# Tuning a nanobody against a thioesterase family protein

The target, a thioesterase family protein from Actinomycetes: MTEYSLPIVPRFAEIDQQNVVFNAHYLTWFDEALTGYFDHLDASYPDLMSAGLDMQLVHSEIDYAAPVRWRDAVRVAVVCERVGTTSFTIGFSVLRRRDDSAEILAVAGRNVYVVVSTDDWTKRPVPEKLRKVLS

The starting binder, a nanobody: QVQLVESGGGLVQAGGSLRLSCAASGFDVDEGWRYWYRQAPGKEREWVAAISWSGKLKEYADSVKGRFTISRDNAKNTVYLQMNSLKPEDTAVYYCYVKIGTEYWGQGTQVTVSA

In silico complex, binder last:
């Protein structure tokens, strides 16, 4: 299976009082990685918008297995787990490497998105072009 | 009740292969990521591999990349770890793990790799 991953440089401002990346920022990293994933598949977010469609995040699950700290080498791997009629599910893994240590899986997640019309914000089928590249 | 049962461990010579299984019950096959961890004597438990609920995303610790393969058979609610080119440093108790609200660990299966 061909994987897509986005390198992430943790920002100093993302570090909380406990010297680790604050848990909410992983959702931002997932969003960045999803954007890159769609670009990689030649199915960009602007193309979706130009077709009068958008996507809404309706559900997230995140498991925090190990902390990420400033100066860790991080990548977010992305895959489409399932394509439904009006929704799709994206899986994420956050891998970190610290100095000489082995890469470990720090955070695992999945997000569910629904496709909506930008005209009336009702659910719409996943466009065939998007369905094809996500399958 | 969630149960995880590992099997397939044993004694093997360096360069050999083993296939570990983790049979699971008490939860839906679609409910989470599945994991393998291991713990060598005198060391902390360490992550080895993970697989997403669909099986499409697989991740490995550096020390096992290219040698170990995680897979799942959803019809049997079972996760596998195929371990090839085994080294003495792979000697450990191997645990399967899932988090469904709370953490669930199997009892572990011993893998011993002789020089």
């Amino acid at each position: 299976m061909t994987e897509y991953s986005l390198p992430i440089v943790p920002r100093f401002a993302e570090i909380d009082q406990q010297n680790v990346v604050f848990n909410a920022h992983y959702l931002t990293w997932f969003d960045e990685a999803l954007t890159g994933y769609f670009d990689h598949l030649d199915a960009s977010y602007p193309d979706l918008m130009s077709a009068g469609l958008d996507m809404q995040l309706v559900h997230s699950e995140i498991d925090y297995a190990a902390p990420v700290r400033w100066r860790d080498a991080v990548r977010v791997a992305v895959v489409c787990e399932r394509v439904g009629t009006t929704s799709f599910t994206i899986g994420f893994s956050v891998l970190r490497r610290r100095d000489d240590s082995a890469e470990i899986l720090a955070v695992a997640g999945r997000n569910v998105y629904v496709v909506v019309s930008t005209d009336d914000w009702t659910k719409r089928p996943v466009p065939e072009k998007l369905r094809k590249v996500l399958s | 009740q969630v149960q995880l049962v590992e099997s397939g461990g044993g004694l093997v010579q360096a360069g050999g292969s083993l296939r570990l299984s983790c049979a699971a019950s008490g939860f839906d096959v679609d409910e989470g990521w599945r994991y393998w961890y291991r713990q060598a004597p005198g060391k902390e438990r360490e992550w080895v591999a993970a697989i997403s609920w669909s099986g499409k995303l697989k991740e490995y610790a550096d020390s096992v990349k290219g040698r170990f393969t995680i897979s799942r058979d959803n019809a049997k609610n079972t996760v596998y770890l195929q371990m090839n080119s085994l080294k003495p440093e792979d000697t450990a108790v191997y645990y399967c793990y899932v988090k469904i609200g709370t953490e669930y660990w199997g009892q572990g299966t011993q893998v011993t790799v002789s020089a």

The site lay mostly on the target's β-strands, where hydrophobic residues such as Val79, Leu95 and Leu105 mixed with charged ones such as Arg75, Glu81 and Arg110. The nanobody met it with CDR1, CDR2 and part of its framework. Residues are numbered sequentially along each chain, not by an antibody scheme. All structures and binding outcomes here were computed, not measured.

## Round 1: G32K

With G32K, the modelled complex seemed more tightly bound. Gly32 in the binder's CDR1 had made no steady contact, whereas lysine formed a salt bridge with the target's Glu61. That pairing probably outweighed both its closeness to the target's positive Arg110 and the contacts lost by binder residues Asp30 and Trp53. The mutation was kept.

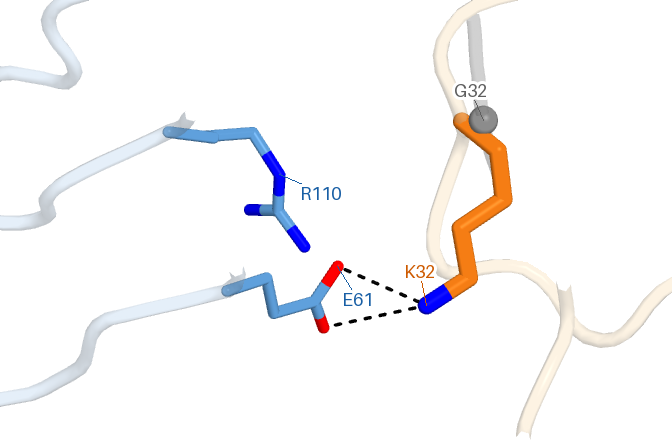
G32K near Glu61 and Arg110, with the old side chain in gray, the new one in orange and target residues in blue. Each close-up shows one of several predicted models, with close polar atoms joined by dashes; the text goes by what most predictions agree on, which may be fewer bonds.

## Round 2: L57G

L57G rendered the binder less potent, by prediction, than the best design so far. Leu57 in CDR2 had packed against the target's Ala77, Val79 and Phe92, while glycine only grazed Val79 and Glu81. Removing the side chain likely left that hydrophobic patch uncovered, and the binder's Lys32 also lost its salt bridge. Leucine stayed.

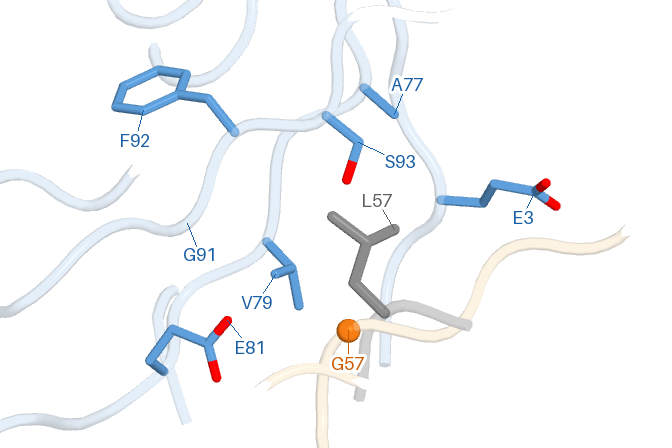
L57G beside the target's Ala77, Val79, Glu81 and Phe92.

## Round 3: S54T

The modelled interface after S54T was plausibly less stable. Ser54 in CDR2 had hydrogen-bonded to the target's Glu81 through both side chain and backbone. Threonine kept the side-chain bond but lost the backbone one, perhaps because its extra methyl group shifted the loop. Serine was retained.

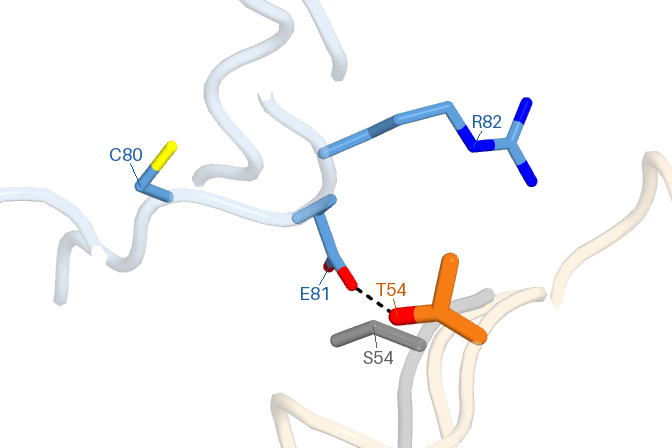
S54T with the target's Cys80, Glu81 and Arg82.

## Round 4: S52K

With S52K, the binder's predicted hold on the target loosened sharply. Ser52 in CDR2 had also hydrogen-bonded to the target's Glu81. Lysine might seem a natural partner for glutamate, but the variant could not be placed reliably on the target. A longer side chain may simply not fit here, and the mutation was dropped.

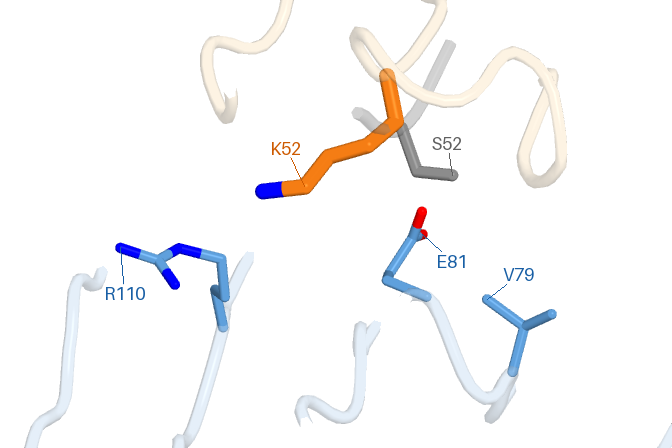
S52K near the target's Val79, Glu81 and Arg110.

## Round 5: D30H + L57F

For D30H + L57F, the predicted call was greatly reduced binding. The binder's Asp30 in CDR1 had no steady contact to lose, while Leu57 had covered the target's hydrophobic patch. No dependable binding arrangement emerged, and this round alone could not separate the two mutations. Neither was kept.

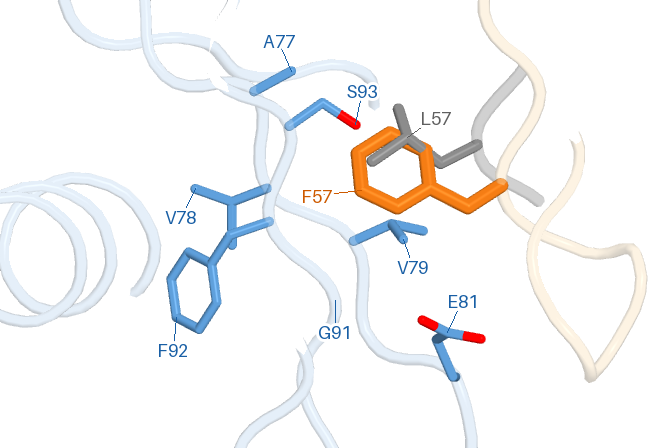
L57F among the target's Ala77, Val79 and Phe92.

## Round 6: Y35R + S54E

When Y35R + S54E was introduced, the predicted complex was far weaker. Tyr35 in CDR1 had hydrogen-bonded to the target's Asp63 and leaned on Leu105. Arginine made a salt bridge with Asp63 but gave up the leucine contact. The binder's Glu54 gained a salt bridge with the target's Arg82 but lost the side-chain hydrogen bond to Glu81. The new charge pairs apparently could not replace what was lost, and both mutations were discarded.

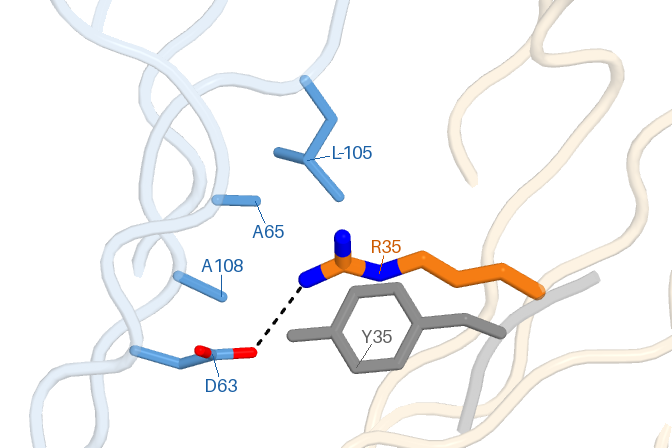
Y35R near the target's Asp63, Leu105 and Ala108.

## Round 7: K99N

With K99N, the computed complex seemed more tightly bound. Lys99 in CDR3 had rested against the target's Asp63 without forming a salt bridge, and asparagine hardly reached it. Elsewhere, the binder's Trp53 regained contact with the target's Thr89. These small shifts did not clearly explain the gain. G32K + K99N became the best design so far.

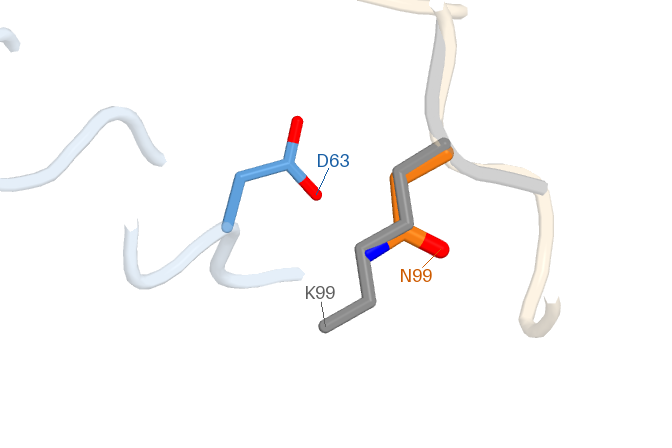
K99N next to the target's Asp63.

## Round 8: Y35M + E59L

Y35M + E59L rendered the binder much less potent in the prediction. The binder's Met35 still touched the target's Leu105 but lost the hydrogen bond to Asp63. In CDR2, Glu59 had formed a salt bridge with the target's Arg75 and a hydrogen bond with Ser93, whereas leucine kept only the packing on Leu95. Both swaps removed polar links, so either could have been responsible. Neither went forward.

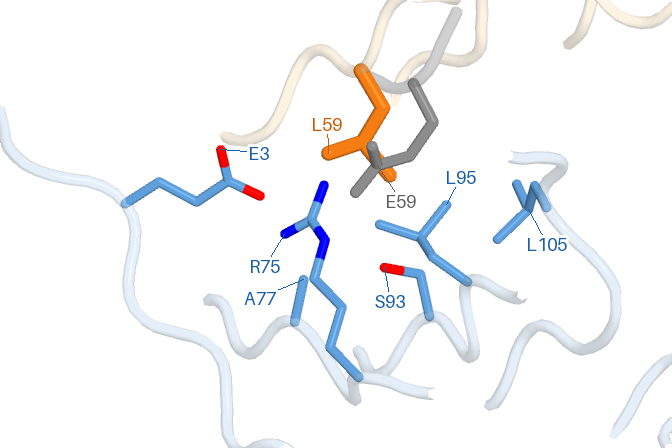
E59L with the target's Arg75, Ser93 and Leu95.

## Round 9: L57G

The modelled interface after L57G, now on the design carrying K99N, was plausibly far less stable. Glycine again gave up the packing on the target's Ala77, Val79 and Phe92, and the binder's Trp33 lost touch with Phe92 as well. The patch seemed to need covering in either background, so leucine remained.

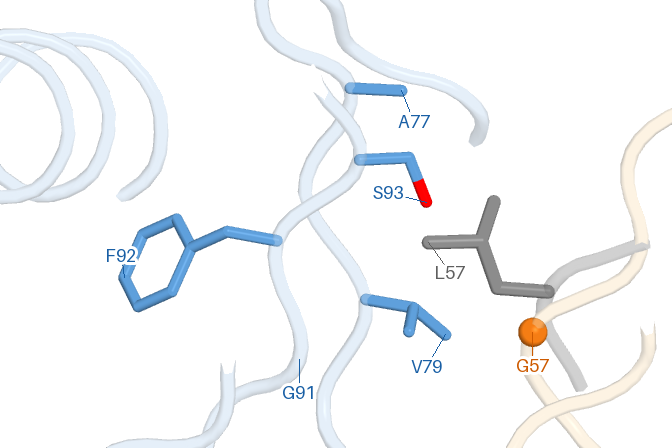
L57G facing the target's Ala77, Val79 and Phe92.

## Round 10: L57I

With L57I, the binder's predicted hold loosened greatly. Isoleucine kept contact with the target's Val79 but traded Ala77 and Phe92 for Glu81 and Gly91. It matches leucine in size but branches closer to the backbone, which suggests that shape mattered as well as hydrophobicity. It was not adopted.

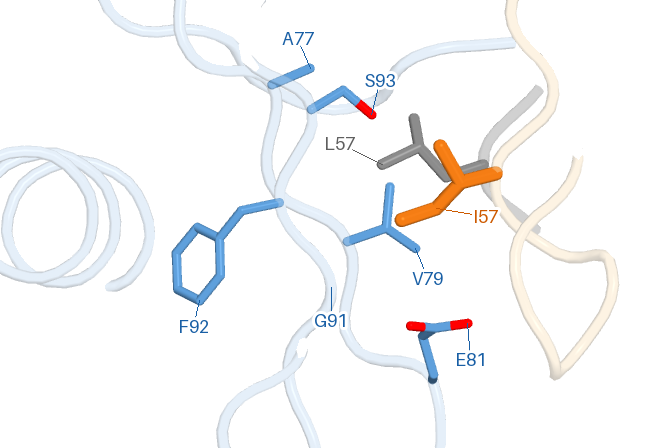
L57I among the target's Ala77, Val79, Glu81, Gly91 and Phe92.

## Round 11: L57F

For L57F alone, the predicted call was a steep drop in binding. Where leucine had fitted against the target's Ala77, Val79 and Phe92, the aromatic ring may have been too bulky, as no trustworthy placement was found. This mutation could therefore have been enough to account for round 5. It was set aside.

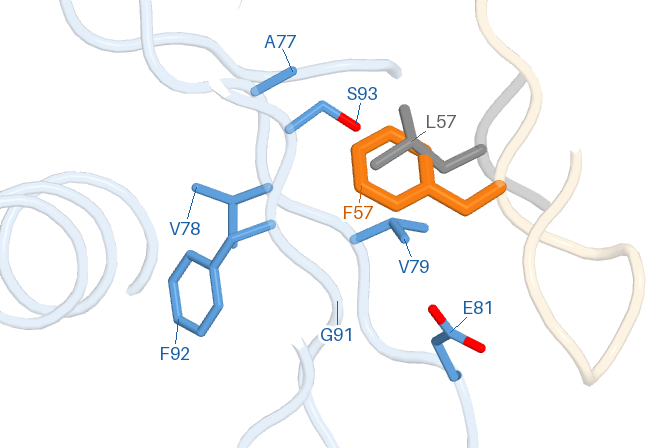
L57F against the target's Ala77, Val79 and Phe92.

## Round 12: Y35F + S52N

When Y35F + S52N was introduced, the computed complex was much weaker. Phenylalanine lacks the hydroxyl that the binder's Tyr35 had offered the target's Asp63, and asparagine is larger than the serine that had bonded to Glu81. The variant's position on the target was too uncertain to show which change mattered. Both were dropped.

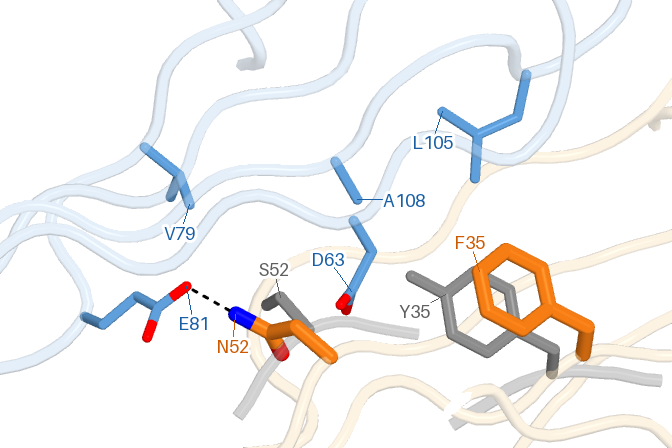
Y35F + S52N with the target's Asp63, Glu81 and Leu105.

## Round 13: Y35H

With Y35H, the modelled complex seemed far more loosely bound. The binder's histidine lost the hydrogen bond and packing with the target's Asp63 and only brushed Leu105. Tyrosine probably suited this spot because it combined a broad ring with a far-reaching hydroxyl, which none of its replacements did. It stayed.

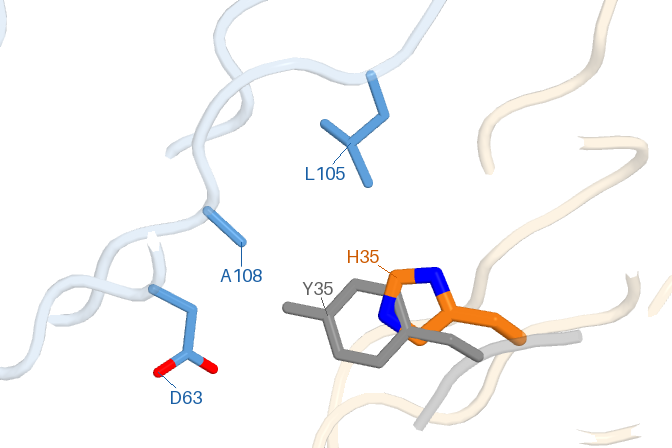
Y35H near the target's Asp63, Leu105 and Ala108.

## Round 14: K56D

K56D rendered the binder far less potent, as predicted from the model. Lys56 in CDR2 had lain against the target's Met1 and Val79 and hydrogen-bonded to the backbone of Cys80. The variant had no convincing binding arrangement. Aspartate was probably too short for those contacts, and its negative charge may have clashed with the target's Glu81. Lysine was retained.

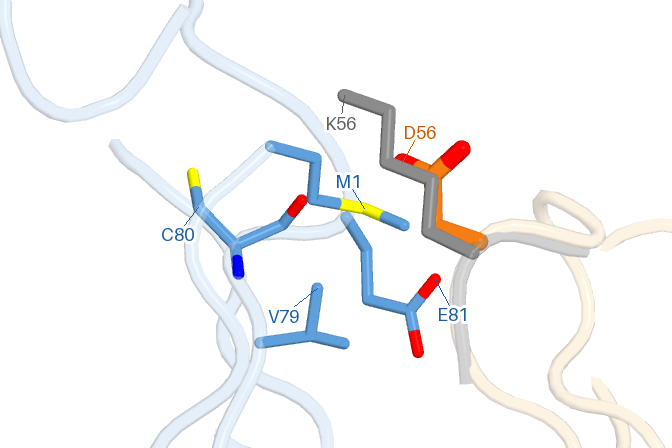
K56D, laid onto the earlier design's pose, with the target's Met1, Val79, Cys80 and Glu81.

## Round 15: W53G + I100V

The modelled interface after W53G + I100V was plausibly more stable. Trp53 in CDR2 had packed on the target's Glu81, Arg82 and Thr89, whereas glycine made a backbone hydrogen bond to Glu81. The binder's Glu31 also gained packing on the target's Arg110. Position 100 in CDR3 made no steady contact with either side chain. Losing the bulky ring may have let the loop settle, though neither mutation was tested alone. Both were kept.

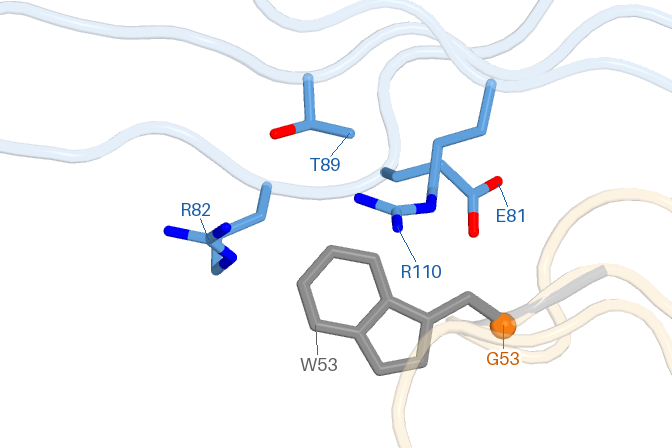
W53G near the target's Glu81, Arg82, Thr89 and Arg110.

## The resulting design

The best design overall carried G32K + W53G + K99N + I100V. It had a confidently modelled interface and was predicted to bind far better than the starting nanobody.

Its sequence: QVQLVESGGGLVQAGGSLRLSCAASGFDVDEKWRYWYRQAPGKEREWVAAISGSGKLKEYADSVKGRFTISRDNAKNTVYLQMNSLKPEDTAVYYCYVNVGTEYWGQGTQVTVSA

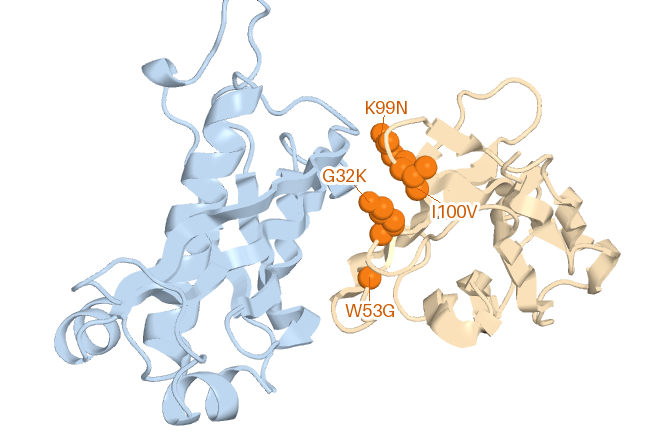
The whole final complex, with the target in pale blue, the binder in pale orange and side chains that differ from the start as orange spheres.

## What this target wants

The predictions favor a compact CDR2 around the target's Glu81, with serines at binder positions 52 and 54 and glycine at 53, although that glycine arrived together with I100V. They also favor Lys56 reaching the target's Cys80 backbone, Leu57 covering its Ala77, Val79 and Phe92, and Glu59 pairing with its Arg75 and Ser93.

In CDR1, they favor lysine at 32 opposite the target's Glu61 and tyrosine at 35 spanning its Asp63 and Leu105. In CDR3, asparagine was preferred to lysine at 99. The binder's Glu31, Trp33, Trp47, Asp62 and Lys65 also contacted the target, but were never varied.

The predictions argue against larger side chains at binder positions 52 and 54, aspartate at 56, and any of the tested replacements for Tyr35 or Leu57. An added salt bridge looked worthwhile at a previously idle position, but not where it displaced existing packing or hydrogen bonds.